# Editing a nanobody against the ribonuclease VapC

The target, ribonuclease VapC from Acidobacteriota: MKRAYFDASAIAKLIREEPESLALVEFLEDPMEAVTSGLSEVEVPRALRRYGIEAGDVAEALRGFVVVSIDADIRARASALEPPAMRSLDALHLATAMAIGTDGLQIVTYDDRLAAAARAHGLVVAQPGKVPA

The starting binder, a 119-residue nanobody: QVQLVESGGGLVQAGGSLRLSCAASGSILDSIISGWYRQAPGKQRELVATILLKDSPLYADSVKGRFTISRDNAKNTVYLQMNSLKPEDTAVYYCRHLVKEETINEVYWGQGTQVTVSS

Backbone model:
């Protein structure tokens, strides 16, 4: 069974058309467990507000995901993640992804810092439709 | 469990129009992503049109401006209005729904409906 963790950059492309949206929809053609953090309930509405997308519309869209709360265990994992220079939000995303178990997990993100951090921790990153620079 | 039934295909002259329907058993309100795909003989199945999570439509470049996807939640039905049809649009058209069942996003496909556009 495929499992994927989506950060806000990926979820936004499933709500509003962006260049990668078509490829990302095609990535979802197989059955999978789609997971995200409670951070996405904050980050996605903030990212989409300037396009007139309301927080309630984002909440409706997030029904398609298993939304994992940032509990004490995830906070402790995030605070301990190497390296110390990792940004706190990246650490929270990565800690959440690792807490759900990494077997068969892909990290779906278009954020370069989170992608690099995930790869450095041995996680598989997917960026459907991203054009190399 | 969801069962999908397509209808509205057929033979049409180039420049004509068809409206495809995809009726779903069960509630399509649980559907995360709904879309239409097509497969021409000897080709891979390709995405034609999809409705994103906030009901925003997305189209393949080859059909943009000619096709319109829509949804009627009261009828549990997704439509594809196909205008200005070309022989290149000849294919079997399939609807697809991605549906969250517990923690898994399951994928349901229709049986397909033939669209044939003659010169």
């Amino acid at each position: 069974m495929k499992r994927a963790y989506f950060d806000a950059s990926a979820i936004a492309k499933l709500i509003r058309e962006e260049p990668e949206s078509l490829a990302l929809v095609e990535f979802l053609e197989d059955p999978m467990e789609a997971v995200t953090s409670g951070l996405s309930e904050v980050e996605v509405p903030r990212a989409l507000r300037r396009y007139g997308i309301e927080a309630g519309d984002v909440a409706e869209a997030l029904r398609g995901f298993v939304v994992v709360s940032i509990d004490a265990d995830i906070r402790a994992r995030a605070s301990a993640l190497e390296p110390p220079a990792m940004r706190s939000l990246d650490a929270l995303h990565l800690a959440t992804a690792m807490a759900i178990g990494t077997d068969g997990l892909q990290i779906v993100t278009y954020d370069d810092r989170l992608a690099a951090a995930a790869r450095a921790h041995g996680l598989v990153v997917a960026q459907p439709g991203k054009v190399p620079a | 469990q969801v069962q999908l039934v397509e209808s509205g295909g057929g033979l049409v002259q180039a420049g004509g129009s068809l409206r495809l329907s995809c009726a779903a058993s069960g509630s399509i309100l649980d559907s995360i992503i709904s879309g239409w795909y097509r497969q021409a003989p000897g080709k891979q199945r390709e995405l034609v049109a999809t409705i994103l999570l906030k009901d925003s439509p997305l189209y393949a470049d080859s059909v943009k401006g000619r096709f319109t996807i829509s949804r009627d939640n009261a009828k549990n039905t997704v439509y594809l209005q196909m205008n200005s049809l070309k022989p290149e649009d000849t294919a079997v058209y399939y609807c697809r729904h991605l549906v969250k069942e517990e923690t898994i996003n399951e994928v349901y496909w229709g049986q397909g409906t033939q669209v044939t556009v003659s010169s």

The site on VapC has three parts. The binder's CDR2 meets target Leu14, Ile15 and Glu17, along with helical Asp57 and Ala61. Framework and CDR2 residues cover the target helix carrying Leu22 and Val25. CDR3 lies along the target strand at Met32 and Glu33 and reaches Gly64, which CDR1 also touches.

Residues are numbered sequentially along each chain, not by an antibody scheme. All structures and outcomes here are computed rather than measured. Each variant is compared with the baseline, the best design up to that point.

## Valine in place of Ile32, proline in place of Leu58

As a result of these two edits, much of the predicted affinity is lost. In the baseline, Ile32 of CDR1 rests against target Gly64, and Leu58 of CDR2 lies across target Glu17, Ser21 and Leu22. The variant cannot be placed reliably on the target, so its contacts are unknown. Valine has less reach, and proline restricts the backbone and removes an amide hydrogen, so either edit could be responsible. Neither is kept.

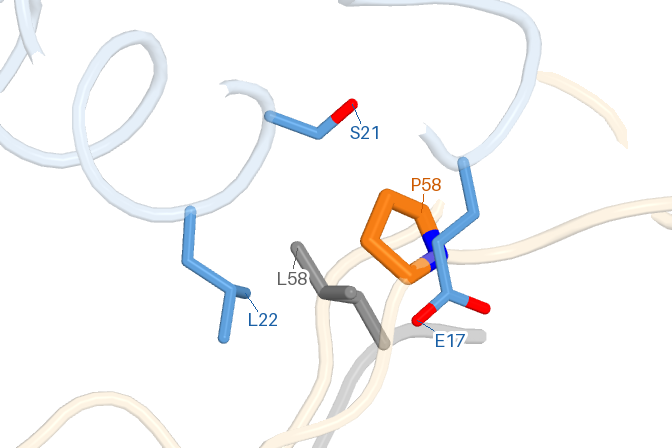
Proline in place of binder Leu58, with the old side chain gray, the new one orange, and target Glu17, Ser21 and Leu22 blue. These views use one predicted model apiece and draw its polar contacts as dashes; the text goes by what most predictions agree on, which may be fewer bonds.

## Glutamate in place of Ser56

The outcome of this CDR2 edit is a predicted gain in binding. Serine hydrogen-bonds to the backbone of target Ile15, whereas glutamate bonds to the backbone of target Glu17. This brings two negative side chains close together, but the new bond, perhaps helped by the positive charge of nearby target Arg16, seems to outweigh the repulsion. Glu56 enters the baseline.

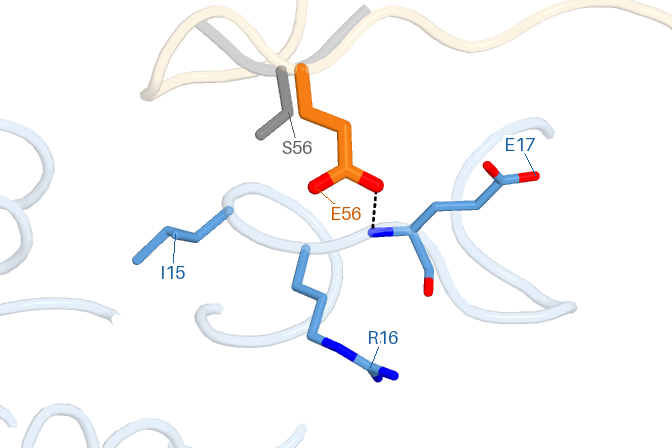
Glutamate in place of binder Ser56, beside target Ile15, Arg16 and Glu17.

## Tyrosine in place of Leu58

In this model, tyrosine appears to leave the binder far worse at binding the target. Leucine fits against target Glu17, Ser21 and Leu22, while the variant has no dependable bound arrangement. A plausible inference is that the space beside this helix is too tight for a large, rigid ring. Leu58 stays.

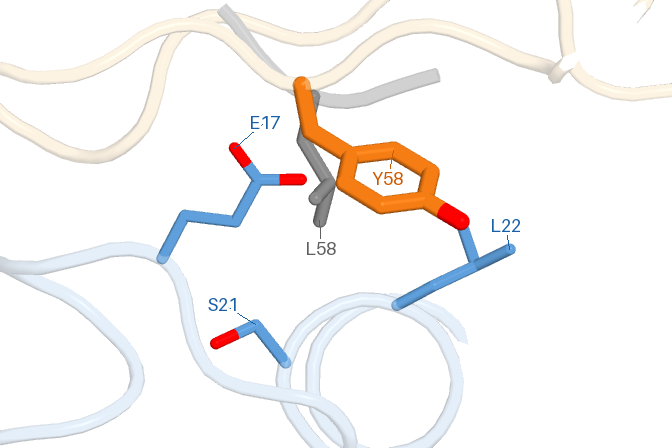
Tyrosine in place of binder Leu58, beside target Glu17, Ser21 and Leu22.

## Leucine in place of Tyr59

If you make this edit in CDR2, predicted binding goes down. Tyrosine only grazes target Leu22, and leucine makes no lasting contact. Elsewhere, binder Ile33 gains contact with target Val25, while binder Lys54 loses contact with target Ile15. The effect may therefore be indirect, with tyrosine helping to position CDR2. The edit is dropped.

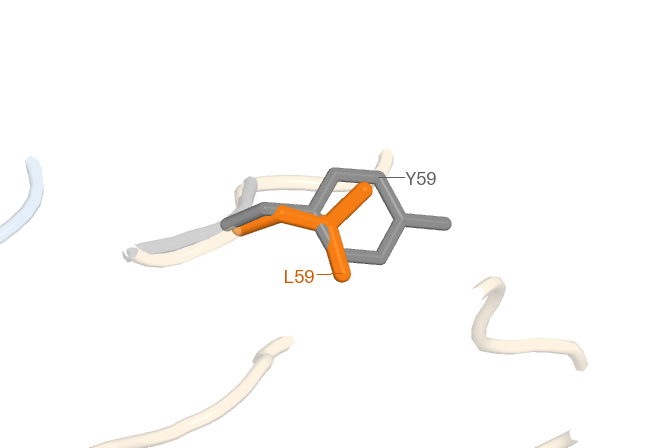
Leucine in place of binder Tyr59, with no target residue close enough to draw.

## Isoleucine in place of Thr50

If this variant is tested, it is expected to come out behind the baseline. Both side chains at this CDR2 position touch target Val25. Binder Ile33 and Leu52 gain contacts with target Val25 and Glu17, respectively, but the framework loses packing: Tyr37 against target Glu29, and Leu47 against target Val25 and Glu26. The bulkier isoleucine may prop the framework away from the helix. Thr50 is retained.

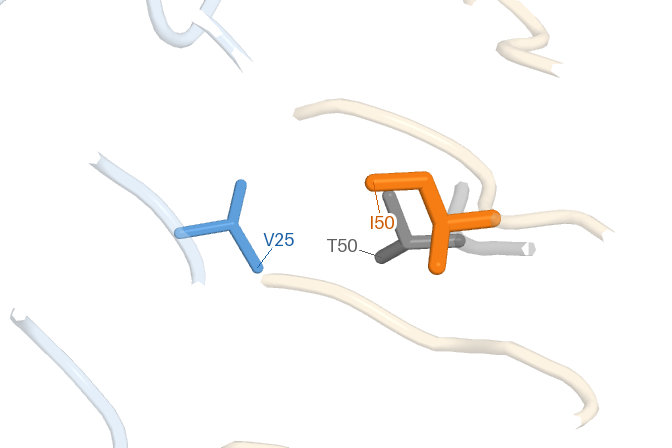
Isoleucine in place of binder Thr50, beside target Val25.

## Arginine in place of Leu52

Against the baseline, the arginine variant loses heavily on predicted affinity. Leu52, in CDR2, makes a hydrophobic contact with target Leu14. With arginine there, no trustworthy complex emerges. A long, charged side chain is costly to bury, and this one probably also faces the positive charges of target Lys13 and Arg16. The baseline keeps leucine.

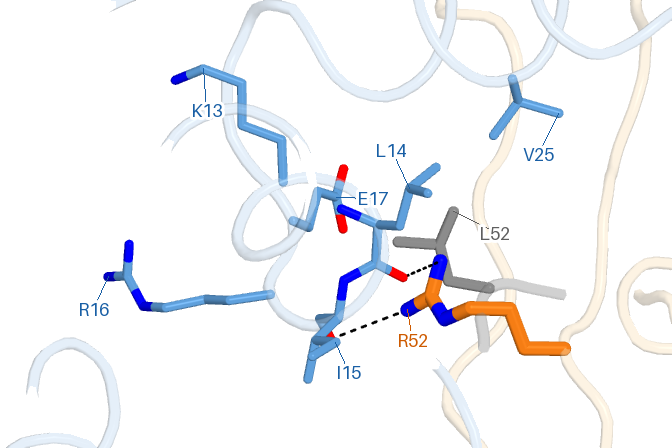
Arginine in place of binder Leu52, with target Lys13 through Glu17 and Val25.

## Glutamate in place of Asp30, histidine in place of Thr103

As a result of this pair of edits, predicted affinity falls. In CDR1, binder Asp30 brushes target Arg63, and glutamate holds no steady contact. In CDR3, Thr103 sits against target Val66, whereas histidine only skims Val66 and Glu33. Neighboring binder Ile104 also loses its contact with target Met32. Looser CDR3 packing is a reasonable explanation, but the two effects cannot be separated. Both edits are discarded.

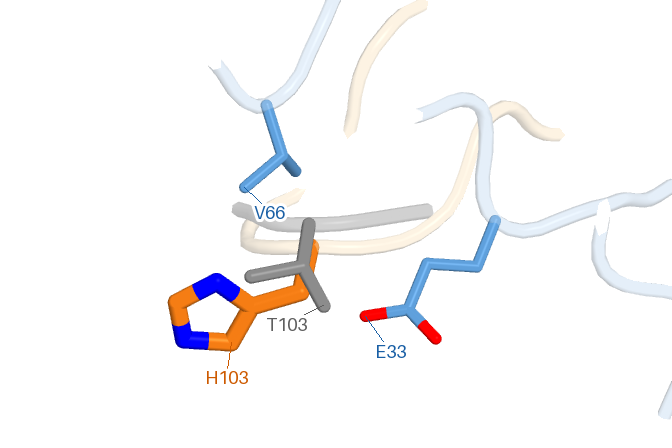
Histidine in place of binder Thr103, beside target Glu33 and Val66.

## Valine in place of Ile104

The outcome of this CDR3 edit is no real change in computed binding. Isoleucine touches target Met1, Met32 and Glu33. Valine, one carbon smaller, keeps both methionines and gives up the glutamate, which suggests that the methionines are the contacts that matter. With nothing gained, Ile104 remains.

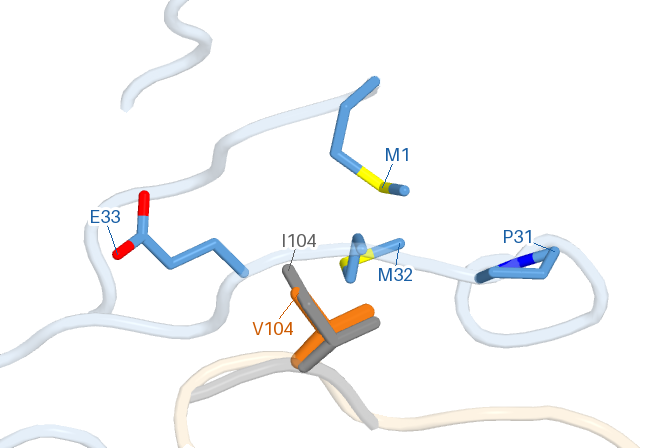
Valine in place of binder Ile104, with target Met1, Pro31, Met32 and Glu33.

## Glutamate in place of Leu53, proline in place of Asn105

In this model, the two edits appear to leave the binder much worse at binding. Leu53 of CDR2 nestles among target Leu14, Ile15 and Ala61 and shares a backbone hydrogen bond with Leu14. Asn105 of CDR3 pairs its backbone with that of target Met32 and also bonds to the backbone of target Gly64.

The variant's placement is too uncertain to read contacts from. Glutamate would bring charge into a nonpolar patch, and proline cannot donate a backbone hydrogen bond, so both are suspects. Neither is carried forward.

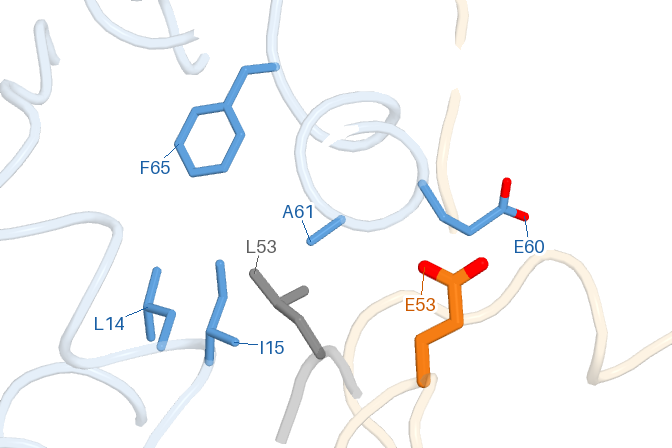
Glutamate in place of binder Leu53, laid onto the earlier design's pose, with target Leu14, Ile15, Glu60, Ala61 and Phe65.

## Serine in place of Asn105

If you make this single edit, predicted binding drops sharply. Serine preserves the backbone pairing with target Met32 and adds a bond to that same backbone, but the link to target Gly64 disappears. Binder Ile104 also comes off target Met32, while binder Ile33 picks up target Val25. Asparagine seems to bridge two segments of the target that serine is too short to span. Asn105 stays.

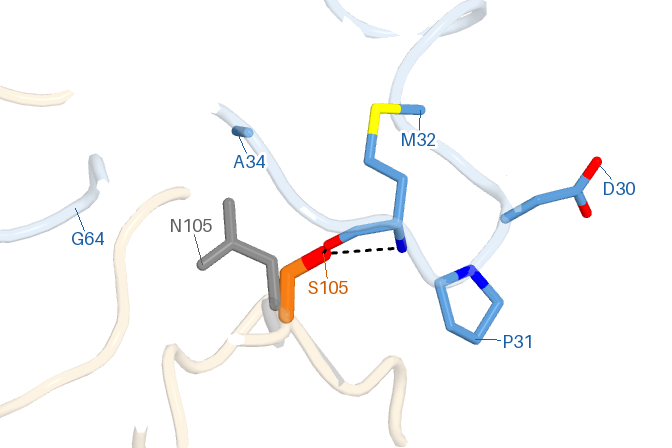
Serine in place of binder Asn105, with target Asp30, Pro31, Met32, Ala34 and Gly64.

## Phenylalanine in place of Tyr59

If phenylalanine is tested here, the prediction is that it falls behind the baseline. Both rings make only glancing contact with target Leu22, so the contacts do not explain the loss. Since leucine also fares worse, the tyrosine hydroxyl may have a role within the nanobody itself. Tyr59 is retained.

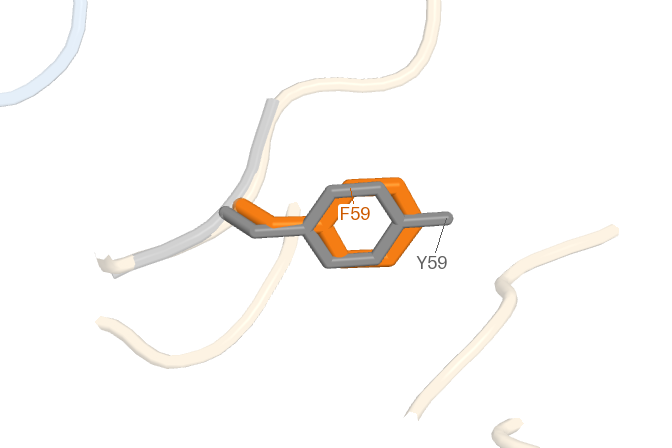
Phenylalanine in place of binder Tyr59, with no target residue near enough to show.

## Leucine in place of Ile32

Against the baseline, the leucine variant wins on predicted affinity. Both isomers rest on target Gly64, and the only change elsewhere is that binder Leu98 loses contact with target Leu28, so the contacts offer no clear reason. Glycine leaves the target backbone exposed, and leucine, which branches farther out, may fit that surface better. Leu32 joins Glu56 in the baseline.

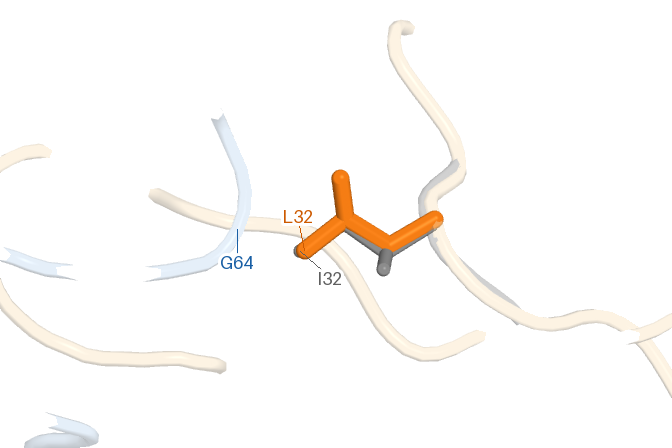
Leucine in place of binder Ile32, beside target Gly64.

## Leucine in place of Lys54, leucine in place of Pro57

As a result of these two CDR2 edits, predicted affinity is gained. Lys54 forms a salt bridge with target Asp57. Leu54 gives up that charge pair but spreads across target Ile15, Asp57, Glu60 and Ala61. Binder Pro57 scarcely reaches target Glu17, and its replacement has no stable contact.

Elsewhere, binder Glu56 gains a salt bridge with target Arg16, the backbone of binder Leu47 bonds to target Glu26, and binder Leu98 returns to target Leu28. Broader packing may be worth more than an exposed salt bridge, though removing proline could also let the loop settle differently. Both edits are carried forward, and neither can be credited alone.

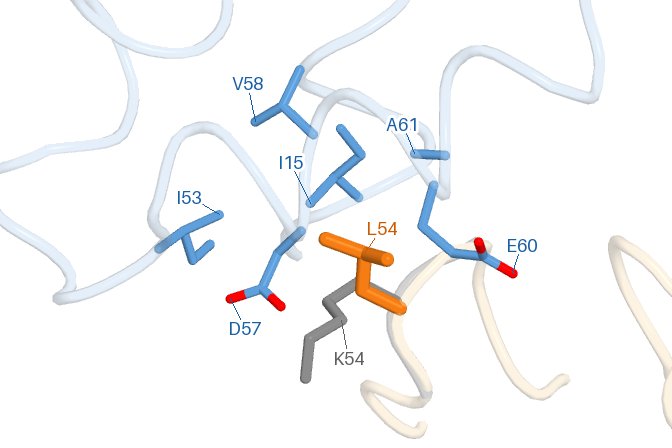
Leucine in place of binder Lys54, with target Ile15, Ile53, Asp57, Val58, Glu60 and Ala61.

## Valine in place of Ser31

The outcome of this CDR1 edit is no real change in predicted binding. Serine has no persistent partner on the target. With valine, the backbone at this position bonds to target Arg63, and binder Asp30 forms a salt bridge with the same arginine. However, binder Lys100 loses its bonds to the backbone of target Arg63 and Phe65, and its contact with Gly64. The gains and losses seem to cancel, and Ser31 stays.

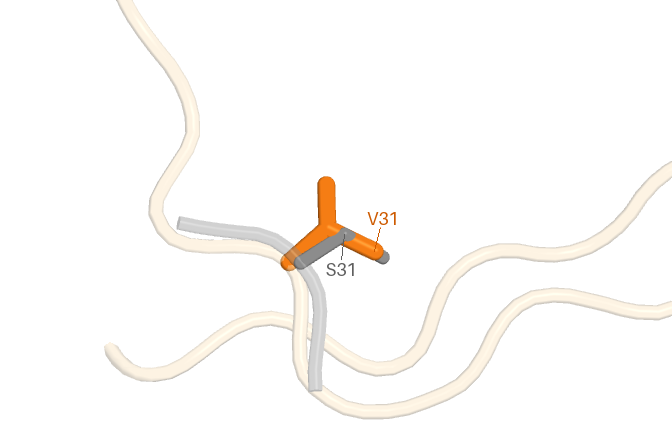
Valine in place of binder Ser31, with no target residue drawn.

## Glutamate in place of Leu53, phenylalanine in place of Thr103

In this model, the pair appears to leave the binder far worse at binding. Glu53 keeps only target Ala61, losing leucine's contacts with Leu14 and Ile15 and its backbone hydrogen bond. Phe103 trades threonine's packing against target Val66 for faint contact with Val66 and Glu33.

Binder Leu52 gains target Ile15 but loses Arg16, and the bonds from binder Glu56 to target Arg16 and from binder Tyr37 to target Glu29 break. Both variants containing Glu53 fare badly, which fits a penalty for charge in this patch, but each carries a second edit. The baseline is unchanged.

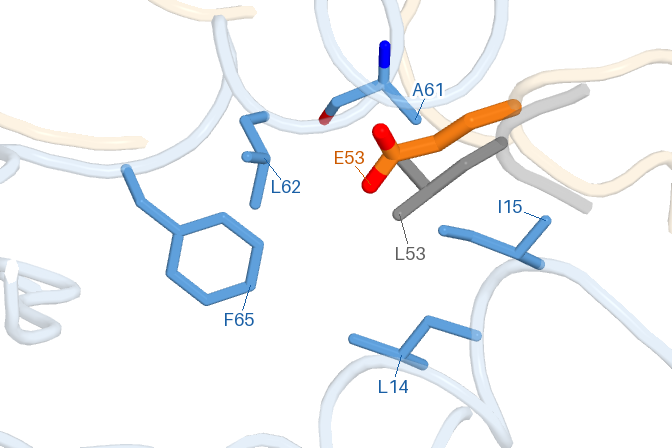
Glutamate in place of binder Leu53, with target Leu14, Ile15, Ala61, Leu62 and Phe65.

## The resulting design

The best design carries leucine in place of Ile32, Lys54 and Pro57, and glutamate in place of Ser56. It is predicted to bind far better than the starting nanobody, and its interface is modeled with confidence.

Its sequence: QVQLVESGGGLVQAGGSLRLSCAASGSILDSLISGWYRQAPGKQRELVATILLLDELLYADSVKGRFTISRDNAKNTVYLQMNSLKPEDTAVYYCRHLVKEETINEVYWGQGTQVTVSS

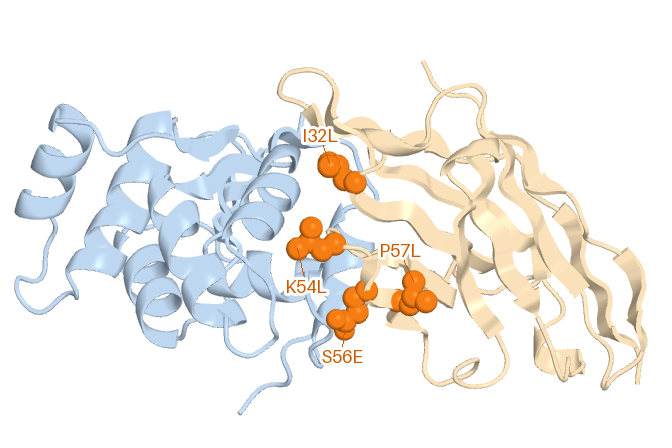
The whole final complex, with the target pale blue, the binder pale orange, and side chains that differ from the start as orange spheres.

## What VapC wants from a binder

The predictions favor a leucine-rich CDR2. Binder Leu52, Leu53 and Leu54 cover the patch around target Leu14, Ile15 and Ala61, although the evidence for Leu54 is shared with Leu57. At the edge of this patch, binder Glu56 pairs with target Arg16 and the Glu17 backbone. Along the helix bearing target Leu22 and Val25, modest size is preferred: leucine at binder position 58 and threonine at 50, with framework Leu47 and Tyr37 seated alongside.

In CDR3, the predictions favor Asn105 bridging the backbones of target Met32 and Gly64, with either isoleucine or valine at 104. They also prefer leucine at binder position 32, and tyrosine at 59 despite its slight contact.

The single edits to avoid most are arginine at 52, tyrosine at 58 and serine at 105, followed by isoleucine at 50 and leucine or phenylalanine at 59. Glutamate at 53, proline at 58 or 105, and rings at 103 also look unfavorable, though these are seen only in paired edits.